Target, a DUF982 domain-containing protein from the Rhizobium/Agrobacterium group: MPDIIWDIPLTITSDEGPYTINGPKEALHYLENNWPVDCGPLCEAAKVACTAALQPGEEIEESRGAFVRAAIEAENPVLAP

Starting antibody Fv: VH: QVQLLESGAELARPGASVKLSCKASGYTFTSHYMQWVRQRPGQGLEWIGAISPRSGNTRYSQKFKGKATLTADTSSSTASMQLSSLASEDSAVYYCARLAPAMDYWGQGTSVTVSS VL: DIQMTQSPSSLSASLGGKVTITCKANQDIFRVLAWYQHKPGKGPRLLIYYAKRLHSGISSRFSGSGSGRDYSFSISNLEPEDAATYYCLQMFNYPFTFGGGTKLEIK

Here is the predicted structure of the unmutated complex.
Amino acid sequence: MPDIIWDIPLTITSDEGPYTINGPKEALHYLENNWPVDCGPLCEAAKVACTAALQPGEEIEESRGAFVRAAIEAENPVLAP
Amino acid sequence: QVQLLESGAELARPGASVKLSCKASGYTFTSHYMQWVRQRPGQGLEWIGAISPRSGNTRYSQKFKGKATLTADTSSSTASMQLSSLASEDSAVYYCARLAPAMDYWGQGTSVTVSS
Amino acid sequence: DIQMTQSPSSLSASLGGKVTITCKANQDIFRVLAWYQHKPGKGPRLLIYYAKRLHSGISSRFSGSGSGRDYSFSISNLEPEDAATYYCLQMFNYPFTFGGGTKLEIK
Repeated sequence: MPDIIWDIPLTITSDEGPYTINGPKEALHYLENNWPVDCGPLCEAAKVACTAALQPGEEIEESRGAFVRAAIEAENPVLAP
Repeated sequence: QVQLLESGAELARPGASVKLSCKASGYTFTSHYMQWVRQRPGQGLEWIGAISPRSGNTRYSQKFKGKATLTADTSSSTASMQLSSLASEDSAVYYCARLAPAMDYWGQGTSVTVSS
Repeated sequence: DIQMTQSPSSLSASLGGKVTITCKANQDIFRVLAWYQHKPGKGPRLLIYYAKRLHSGISSRFSGSGSGRDYSFSISNLEPEDAATYYCLQMFNYPFTFGGGTKLEIK
């Protein structure tokens, strides 16, 4: 199976510099392991959307929007290239 | 066996304040946002706001800014909501609800009655 | 704010039947929507989240579907205990907003 990626990746700022996230798998990992604050409602929704996007035939780009909103909730907005 | 136990019914006069409590058990209190929702008599459900018990970070519906103040006490696993400057329109049942990933467990509701 | 238009506001149905309730958002909410059952004197009960995912311990008689702005919720093989008010809730963005509710009566 080819990697599931977004059409356009996202960059999030970390203490060690910019960190590129290419798709829902990397996003889910970041939400679960590297999130800088408590996981609020939009963070929880992003985990659900990213998990769903990993299933065959599911909407992939919904997870990208969910991650952006979670990042805004955490006051650490993302950048698109 | 997640439980959210809300405080008892409140009867208040206009202009007063009340503080409602929601005691959590059966899970790690600091791992989940707490939400607050109300239902006025004969009306539907309205979201009031949310709090992170760990950080104290809050979000409010604009309608409830200045009316509701959310706090959390990690030592007692209790989330609280203070309602200030009570008016008859504030008479309602108030619910707390845990987030994971939706509002999966709710308290039984606290009735607040504001009468002159 | 995201407005959720829920319909119908009430309905009556027979035991063993099926009902469908709808919620329409005034913008795309990308399936970030849950369905709740609410009975007098109790807190609401989560049935479905992310439009179609059944919450743990909830009967498969409850189902949800939809995408974009349009969402549906159904109860099959109606039982007396299904008499309640049902609400959708979007948690796509702050502030979170409920539909107006649907009161279901069982004949």

The site is a loop around Asp38, the helical stretch from Pro41 to Ala52, and a neighbouring patch with Glu59, Glu62 and Arg69. Antibody residues are marked heavy or light and numbered sequentially along each chain; unmarked residues belong to the target. All structures and binding outcomes here are computed, with nothing measured at the bench. Each variant is compared with its parent, the best design so far.

## Variant 1

Heavy Y33M with light Y49K/F96T greatly reduces predicted binding. In the parent, heavy Tyr33 lies along Asp38 to Pro41, light Tyr49 meets Val48, and light Phe96 covers Pro41 and Leu42. The variant has no reliable placement. Losing so much aromatic surface is a plausible cause, but no single mutation can be blamed.

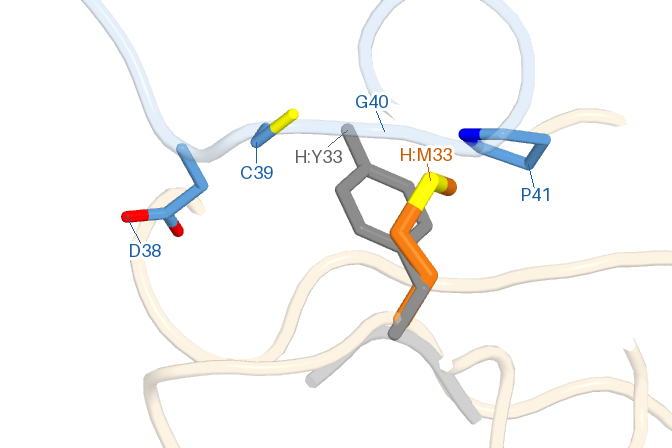
Heavy Y33M overlaid on the parent's pose near Asp38 to Pro41, with the old side chain gray, the new one orange and target residues blue. Here and below, any dashes link polar atoms that lie close in one sampled model; the text follows the consensus of the predictions, so the two can differ.

## Variant 2

With light Y50N, the modelled interaction gets much weaker. Light Tyr50, in CDR-L2, rests against Val48, Ala49 and Ala52 while hydrogen bonding to Glu62. Asparagine is polar but short, so it probably cannot do both jobs, and the complex becomes uncertain.

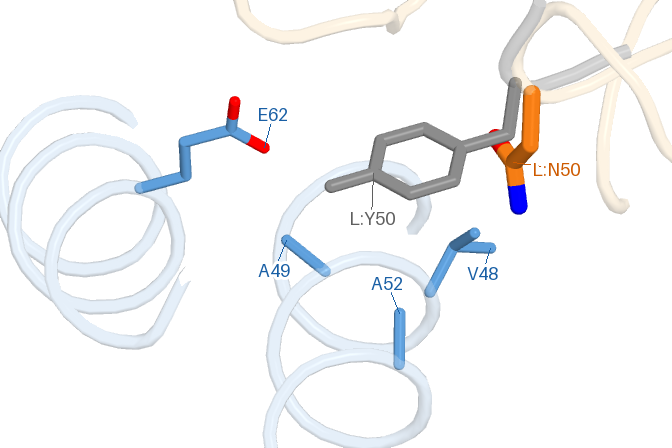
Light Y50N overlaid on the parent's pose, with Val48, Ala49, Ala52 and Glu62.

## Variant 3

Heavy R54N plus light Y49S sharply reduces predicted binding. The pair removes the charge behind heavy Arg54's salt bridge to Asp38 and the framework ring lying against Val48. No dependable pose remains, and either loss could be responsible.

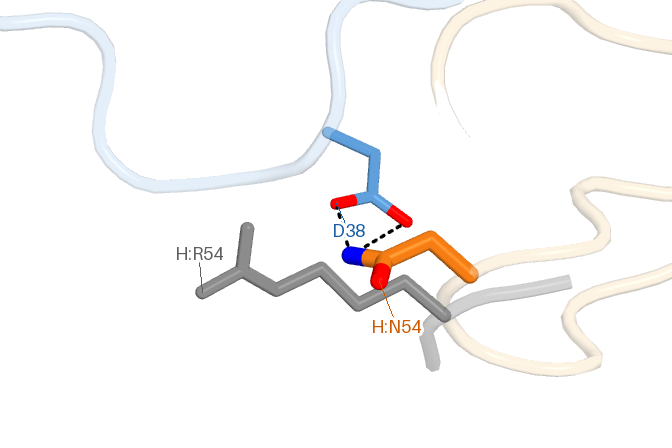
Heavy R54N beside Asp38.

## Variant 4

Light Y50K makes the modelled interaction far weaker. Lysine could in principle pair with Glu62, yet no convincing binding mode emerges. A flexible, charged chain is presumably a poor replacement for a ring over the nonpolar Val48 and Ala49.

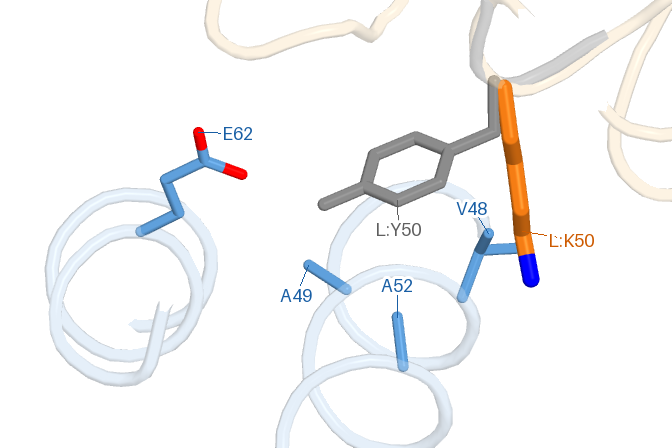
Light Y50K overlaid on the parent's pose, with Val48, Ala49, Ala52 and Glu62.

## Variant 5

Predicted binding is heavily reduced by heavy R54K with light Y49W/Y50R. Lysine keeps a positive charge for Asp38 and tryptophan keeps a ring for Val48, but the antibody has no clear placement. Losing light Tyr50 again is the obvious suspect, though it is not isolated here.

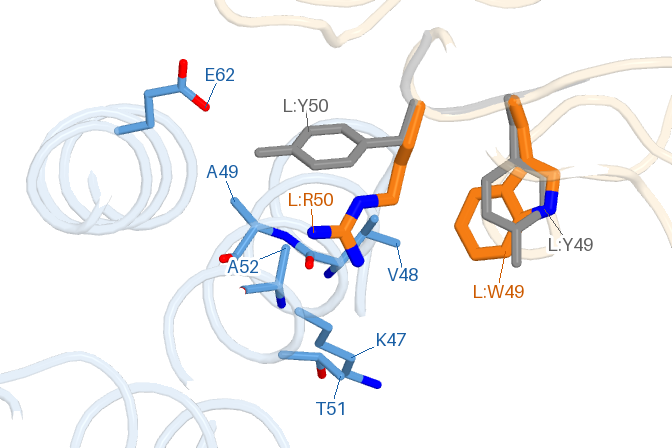
Light Y49W/Y50R overlaid on the parent's pose near Val48, Ala49, Ala52 and Glu62.

## Variant 6

Heavy Y33A leaves predicted binding essentially unchanged. Alanine gives up the tyrosine's contacts with Asp38 to Pro41, and the pose shifts. Heavy Ser55 gains a hydrogen bond to Asp38 and light Arg31 a salt bridge to Glu59, while heavy Leu99 leaves Glu44, among other changes. The gains seem to offset the losses, and the parent stays.

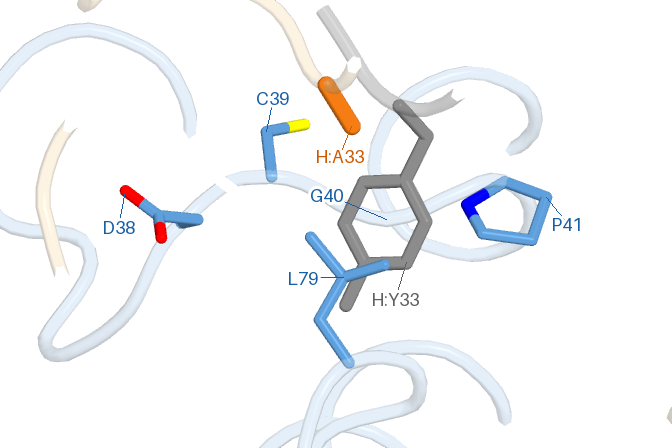
Heavy Y33A beside Asp38, Cys39, Gly40 and Pro41.

## Variant 7

Combining heavy S52R with light V32I weakens the modelled interaction drastically. Heavy Ser52 hydrogen bonds to Asp38 at close range, while light Val32 only grazes Ala45 and Arg69. Both replacements are larger, so crowding may explain why no trustworthy pose is found, even with arginine offered to an acid.

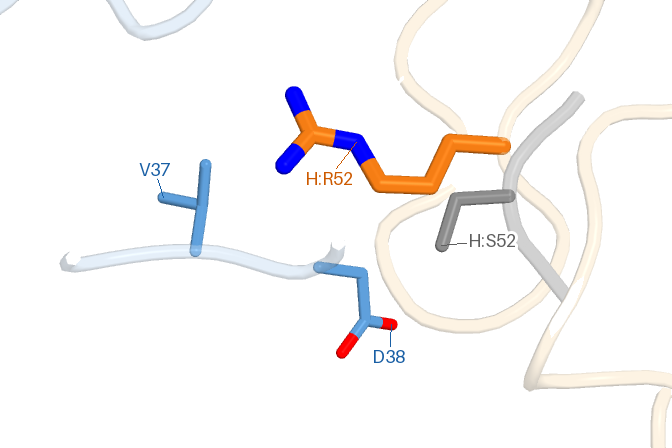
Heavy S52R beside Val37 and Asp38.

## Variant 8

Heavy R59N with light R53N improves predicted binding. Heavy Asn59 loses the arginine's hydrogen bond to the Glu73 backbone, light Asn53 merely brushes Val48, and heavy Pro101 eases away from Val48. With nothing gained, the contacts do not explain the result. Both mutations carry forward.

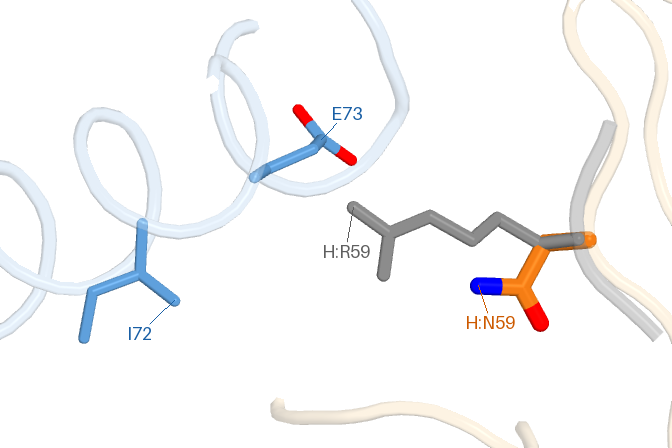
Heavy R59N near Ile72 and Glu73.

## Variant 9

With heavy P101G, the modelled interaction gets stronger. This CDR-H3 proline only skims Glu44 and Val48, whereas glycine makes a backbone hydrogen bond to Glu44. Proline lacks a backbone NH, so supplying one and freeing the loop probably helps.

Heavy His32 also gains a hydrogen bond to Glu44, and heavy Ser52 and Ser55 engage Asp38 more fully, although some packing on Gly40, Pro41 and Glu62 is lost. This becomes the parent.

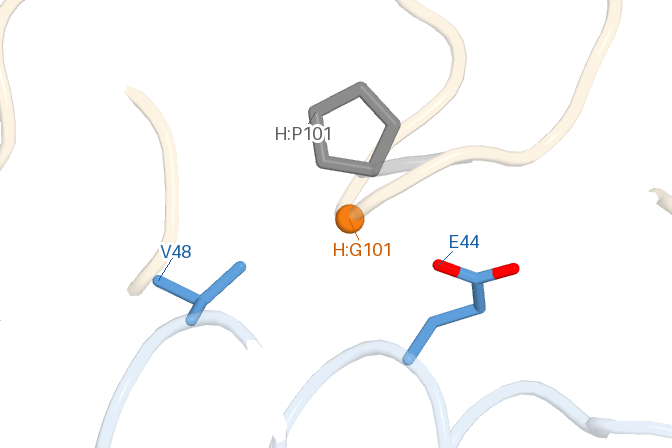
Heavy P101G beside Glu44 and Val48.

## Variant 10

Heavy S55N/G101I with light R31Y greatly reduces predicted binding. These positions supply hydrogen bonds to Asp38 and Glu44 and a salt bridge to Glu59. The pose becomes unreliable, perhaps from added bulk near the acids or from the lost charge.

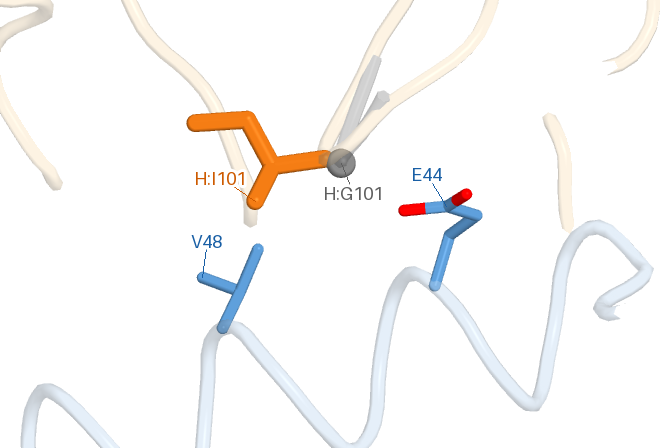
Heavy G101I overlaid on the parent's pose beside Glu44 and Val48.

## Variant 11

The modelled interaction gets much weaker with heavy G101Y and light R31K/M91S. Light Lys31 moves the salt bridge from Glu59 to Glu62, and light Ser91 stays peripheral, as the methionine was. Heavy Tyr101 loses the backbone bond to Glu44, and heavy His32 and Leu99 also let go of that glutamate. This collapse around Glu44 is a likely contributor.

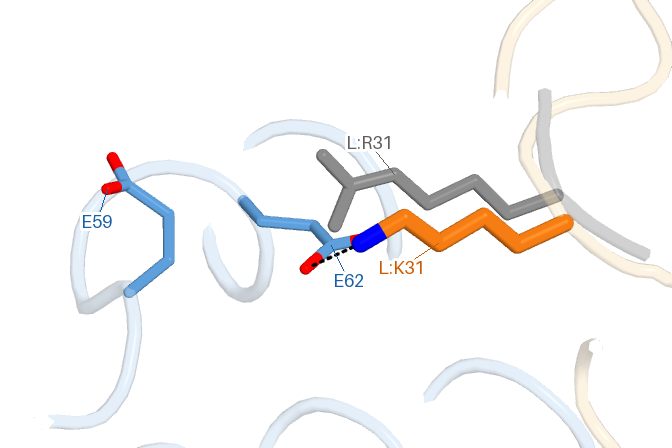
Light R31K with Glu59 and Glu62.

## Variant 12

Heavy S52I with light R31W/Y50F cuts predicted binding severely, leaving no credible pose. Each mutation removes a group that pairs with an acid: the hydroxyl for Asp38, the charge for Glu59 and the hydroxyl for Glu62. This cannot tell us whether phenylalanine alone would serve at light 50.

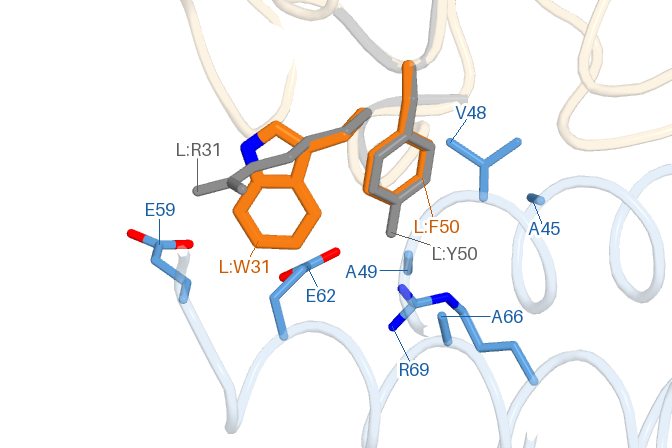
Light R31W/Y50F overlaid on the parent's pose near Ala45, Val48, Glu59 and Glu62.

## Variant 13

For heavy G101F with light M91D, predicted binding is much reduced. A large ring replaces the glycine that bonds to Glu44, and a negative charge replaces a methionine near the nonpolar Pro41 and Leu42. Either could account for the lack of a well-defined complex.

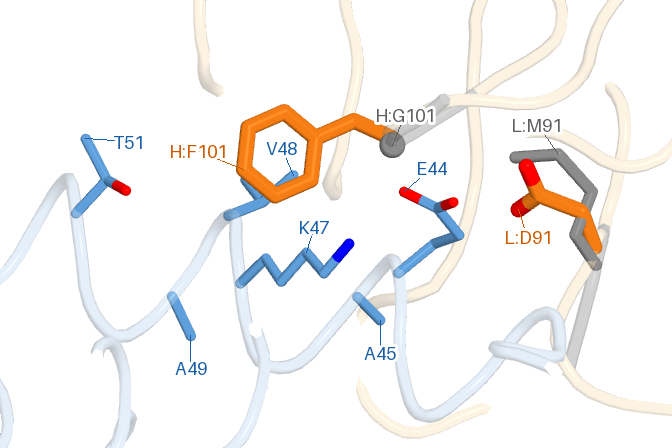
Heavy G101F and light M91D overlaid on the parent's pose near Glu44, Ala45 and Val48.

## Variant 14

Heavy S55A makes the modelled interaction far weaker. Without the hydroxyl, the hydrogen bond to Asp38 disappears. So do heavy Ser52's packing on Asp38, heavy His32's bond to Glu44 and light Tyr50's contact with Ala45. This small CDR-H2 group appears to help seat the whole antibody.

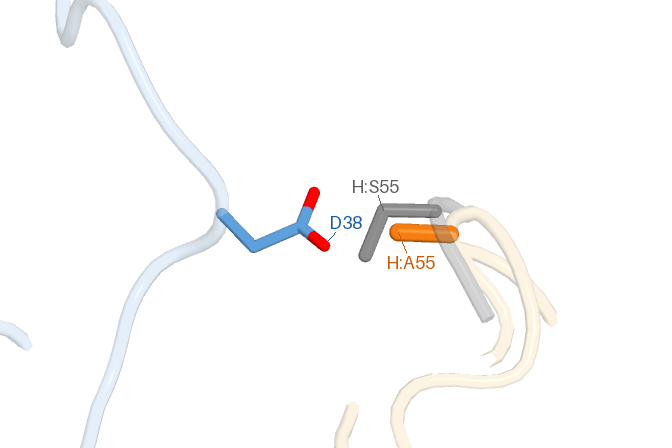
Heavy S55A beside Asp38.

## Variant 15

Light Y50W strongly reduces predicted binding. In this parent, the tyrosine fits against Ala45, Val48 and Ala49 and bonds to Glu62. Tryptophan is wider and lacks the hydroxyl, and it yields no settled pose, so being aromatic is apparently not enough.

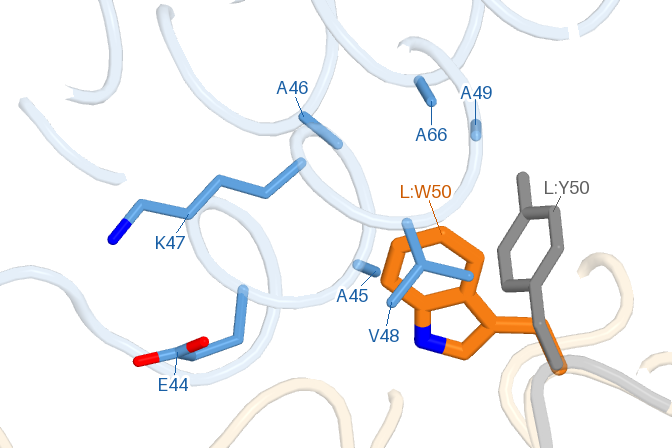
Light Y50W overlaid on the parent's pose near Ala45, Val48 and Ala49.

## Variant 16

With heavy G101A and light M91S, the modelled interaction gets weaker. Alanine loses the backbone bond to Glu44, heavy His32 and Leu99 again disengage from it, and heavy Ser52 packs less on Asp38. Even a methyl may disturb this loop. However, light Ser91, barely reaching Pro41, is also present in variant 11 and could share the blame.

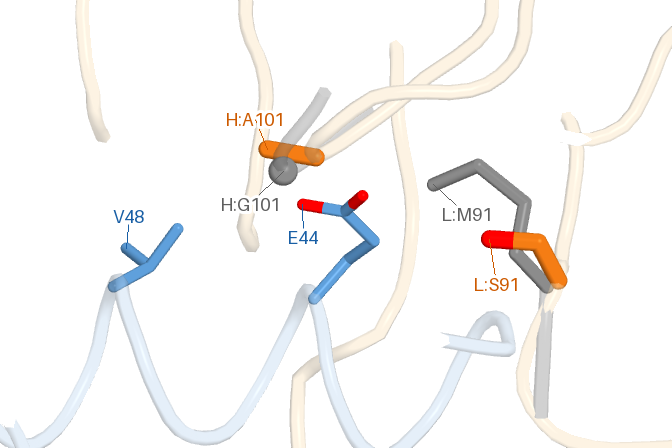
Heavy G101A and light M91S, shown with Glu44 and Val48.

## Variant 17

Light F30Y/N53Y/N93K improves predicted binding. Light Tyr53 sits against Val48 and Ala52, which the asparagine hardly reached, and neighbouring light Lys52 gains a salt bridge to Glu59. Light Tyr30 keeps the contact with Arg69, and position 93 has no lasting contact before or after. Better coverage of the nonpolar helix face is a reasonable explanation, though untested alone. All three mutations carry forward.

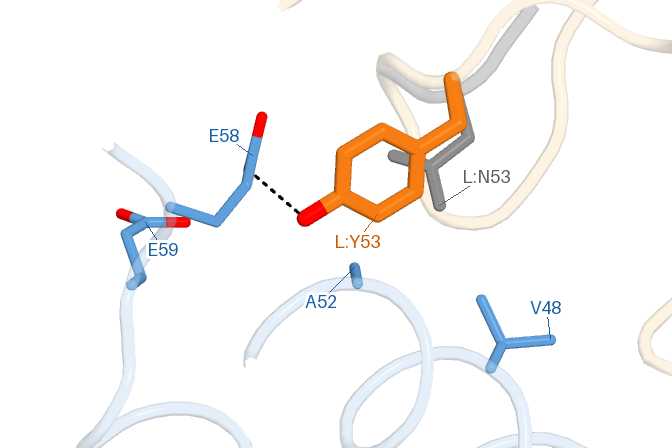
Light N53Y with Val48, Ala52, Glu58 and Glu59.

## Variant 18

After light Y49H/F92Y, predicted binding is about the same. The new rings keep the old contacts with Val48 and Leu42, respectively. Light Arg31 adds a salt bridge to Glu62, light Tyr50 a hydrogen bond to Arg69 and light Val32 a contact with Leu42, without a clear benefit. The parent is retained.

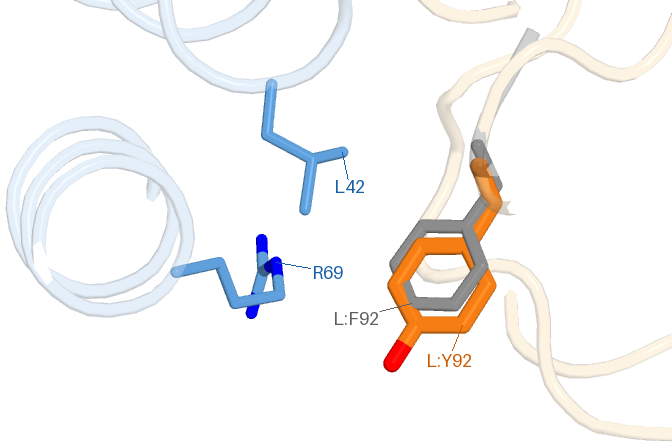
Light F92Y beside Leu42 and Arg69.

## The final design

The best design is variant 17, carrying heavy R59N/P101G and light F30Y/R53Y/N93K relative to the start. Its predicted binding is greatly improved, and its interface is modelled with confidence.

Final sequence: VH: QVQLLESGAELARPGASVKLSCKASGYTFTSHYMQWVRQRPGQGLEWIGAISPRSGNTNYSQKFKGKATLTADTSSSTASMQLSSLASEDSAVYYCARLAGAMDYWGQGTSVTVSS VL: DIQMTQSPSSLSASLGGKVTITCKANQDIYRVLAWYQHKPGKGPRLLIYYAKYLHSGISSRFSGSGSGRDYSFSISNLEPEDAATYYCLQMFKYPFTFGGGTKLEIK

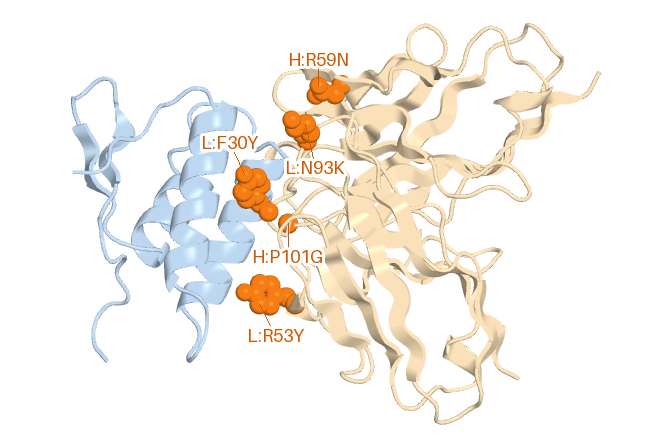
The final complex, with the target pale blue, the antibody pale orange and side chains that differ from the start as orange spheres.

## What this target wants

The predictions favor precisely placed partners for the target's acids. Asp38 takes small hydroxyls at heavy 52 and 55 plus heavy Arg54, with the clearest evidence for Ser55. Glu44 takes the backbone of heavy Gly101, supported by heavy His32 and Leu99. Glu59 pairs with light Arg31 and Lys52.

The nonpolar surface is best covered by rings. Light Tyr50 spans the helix face and reaches Glu62, and no variant replacing it holds up. Light Tyr49 and Tyr53 flank Val48, while light 92, 94 and 96 cover Pro41 and Leu42. There is some latitude at light 49 and 92, and heavy Tyr33 can give way to alanine with a shift in pose.

On these predictions, avoid replacing light Tyr50 or removing the heavy Ser55 hydroxyl. Be wary too of enlarging heavy 52 or Gly101, or changing heavy Arg54 or light Arg31, although that evidence comes only from combined mutations.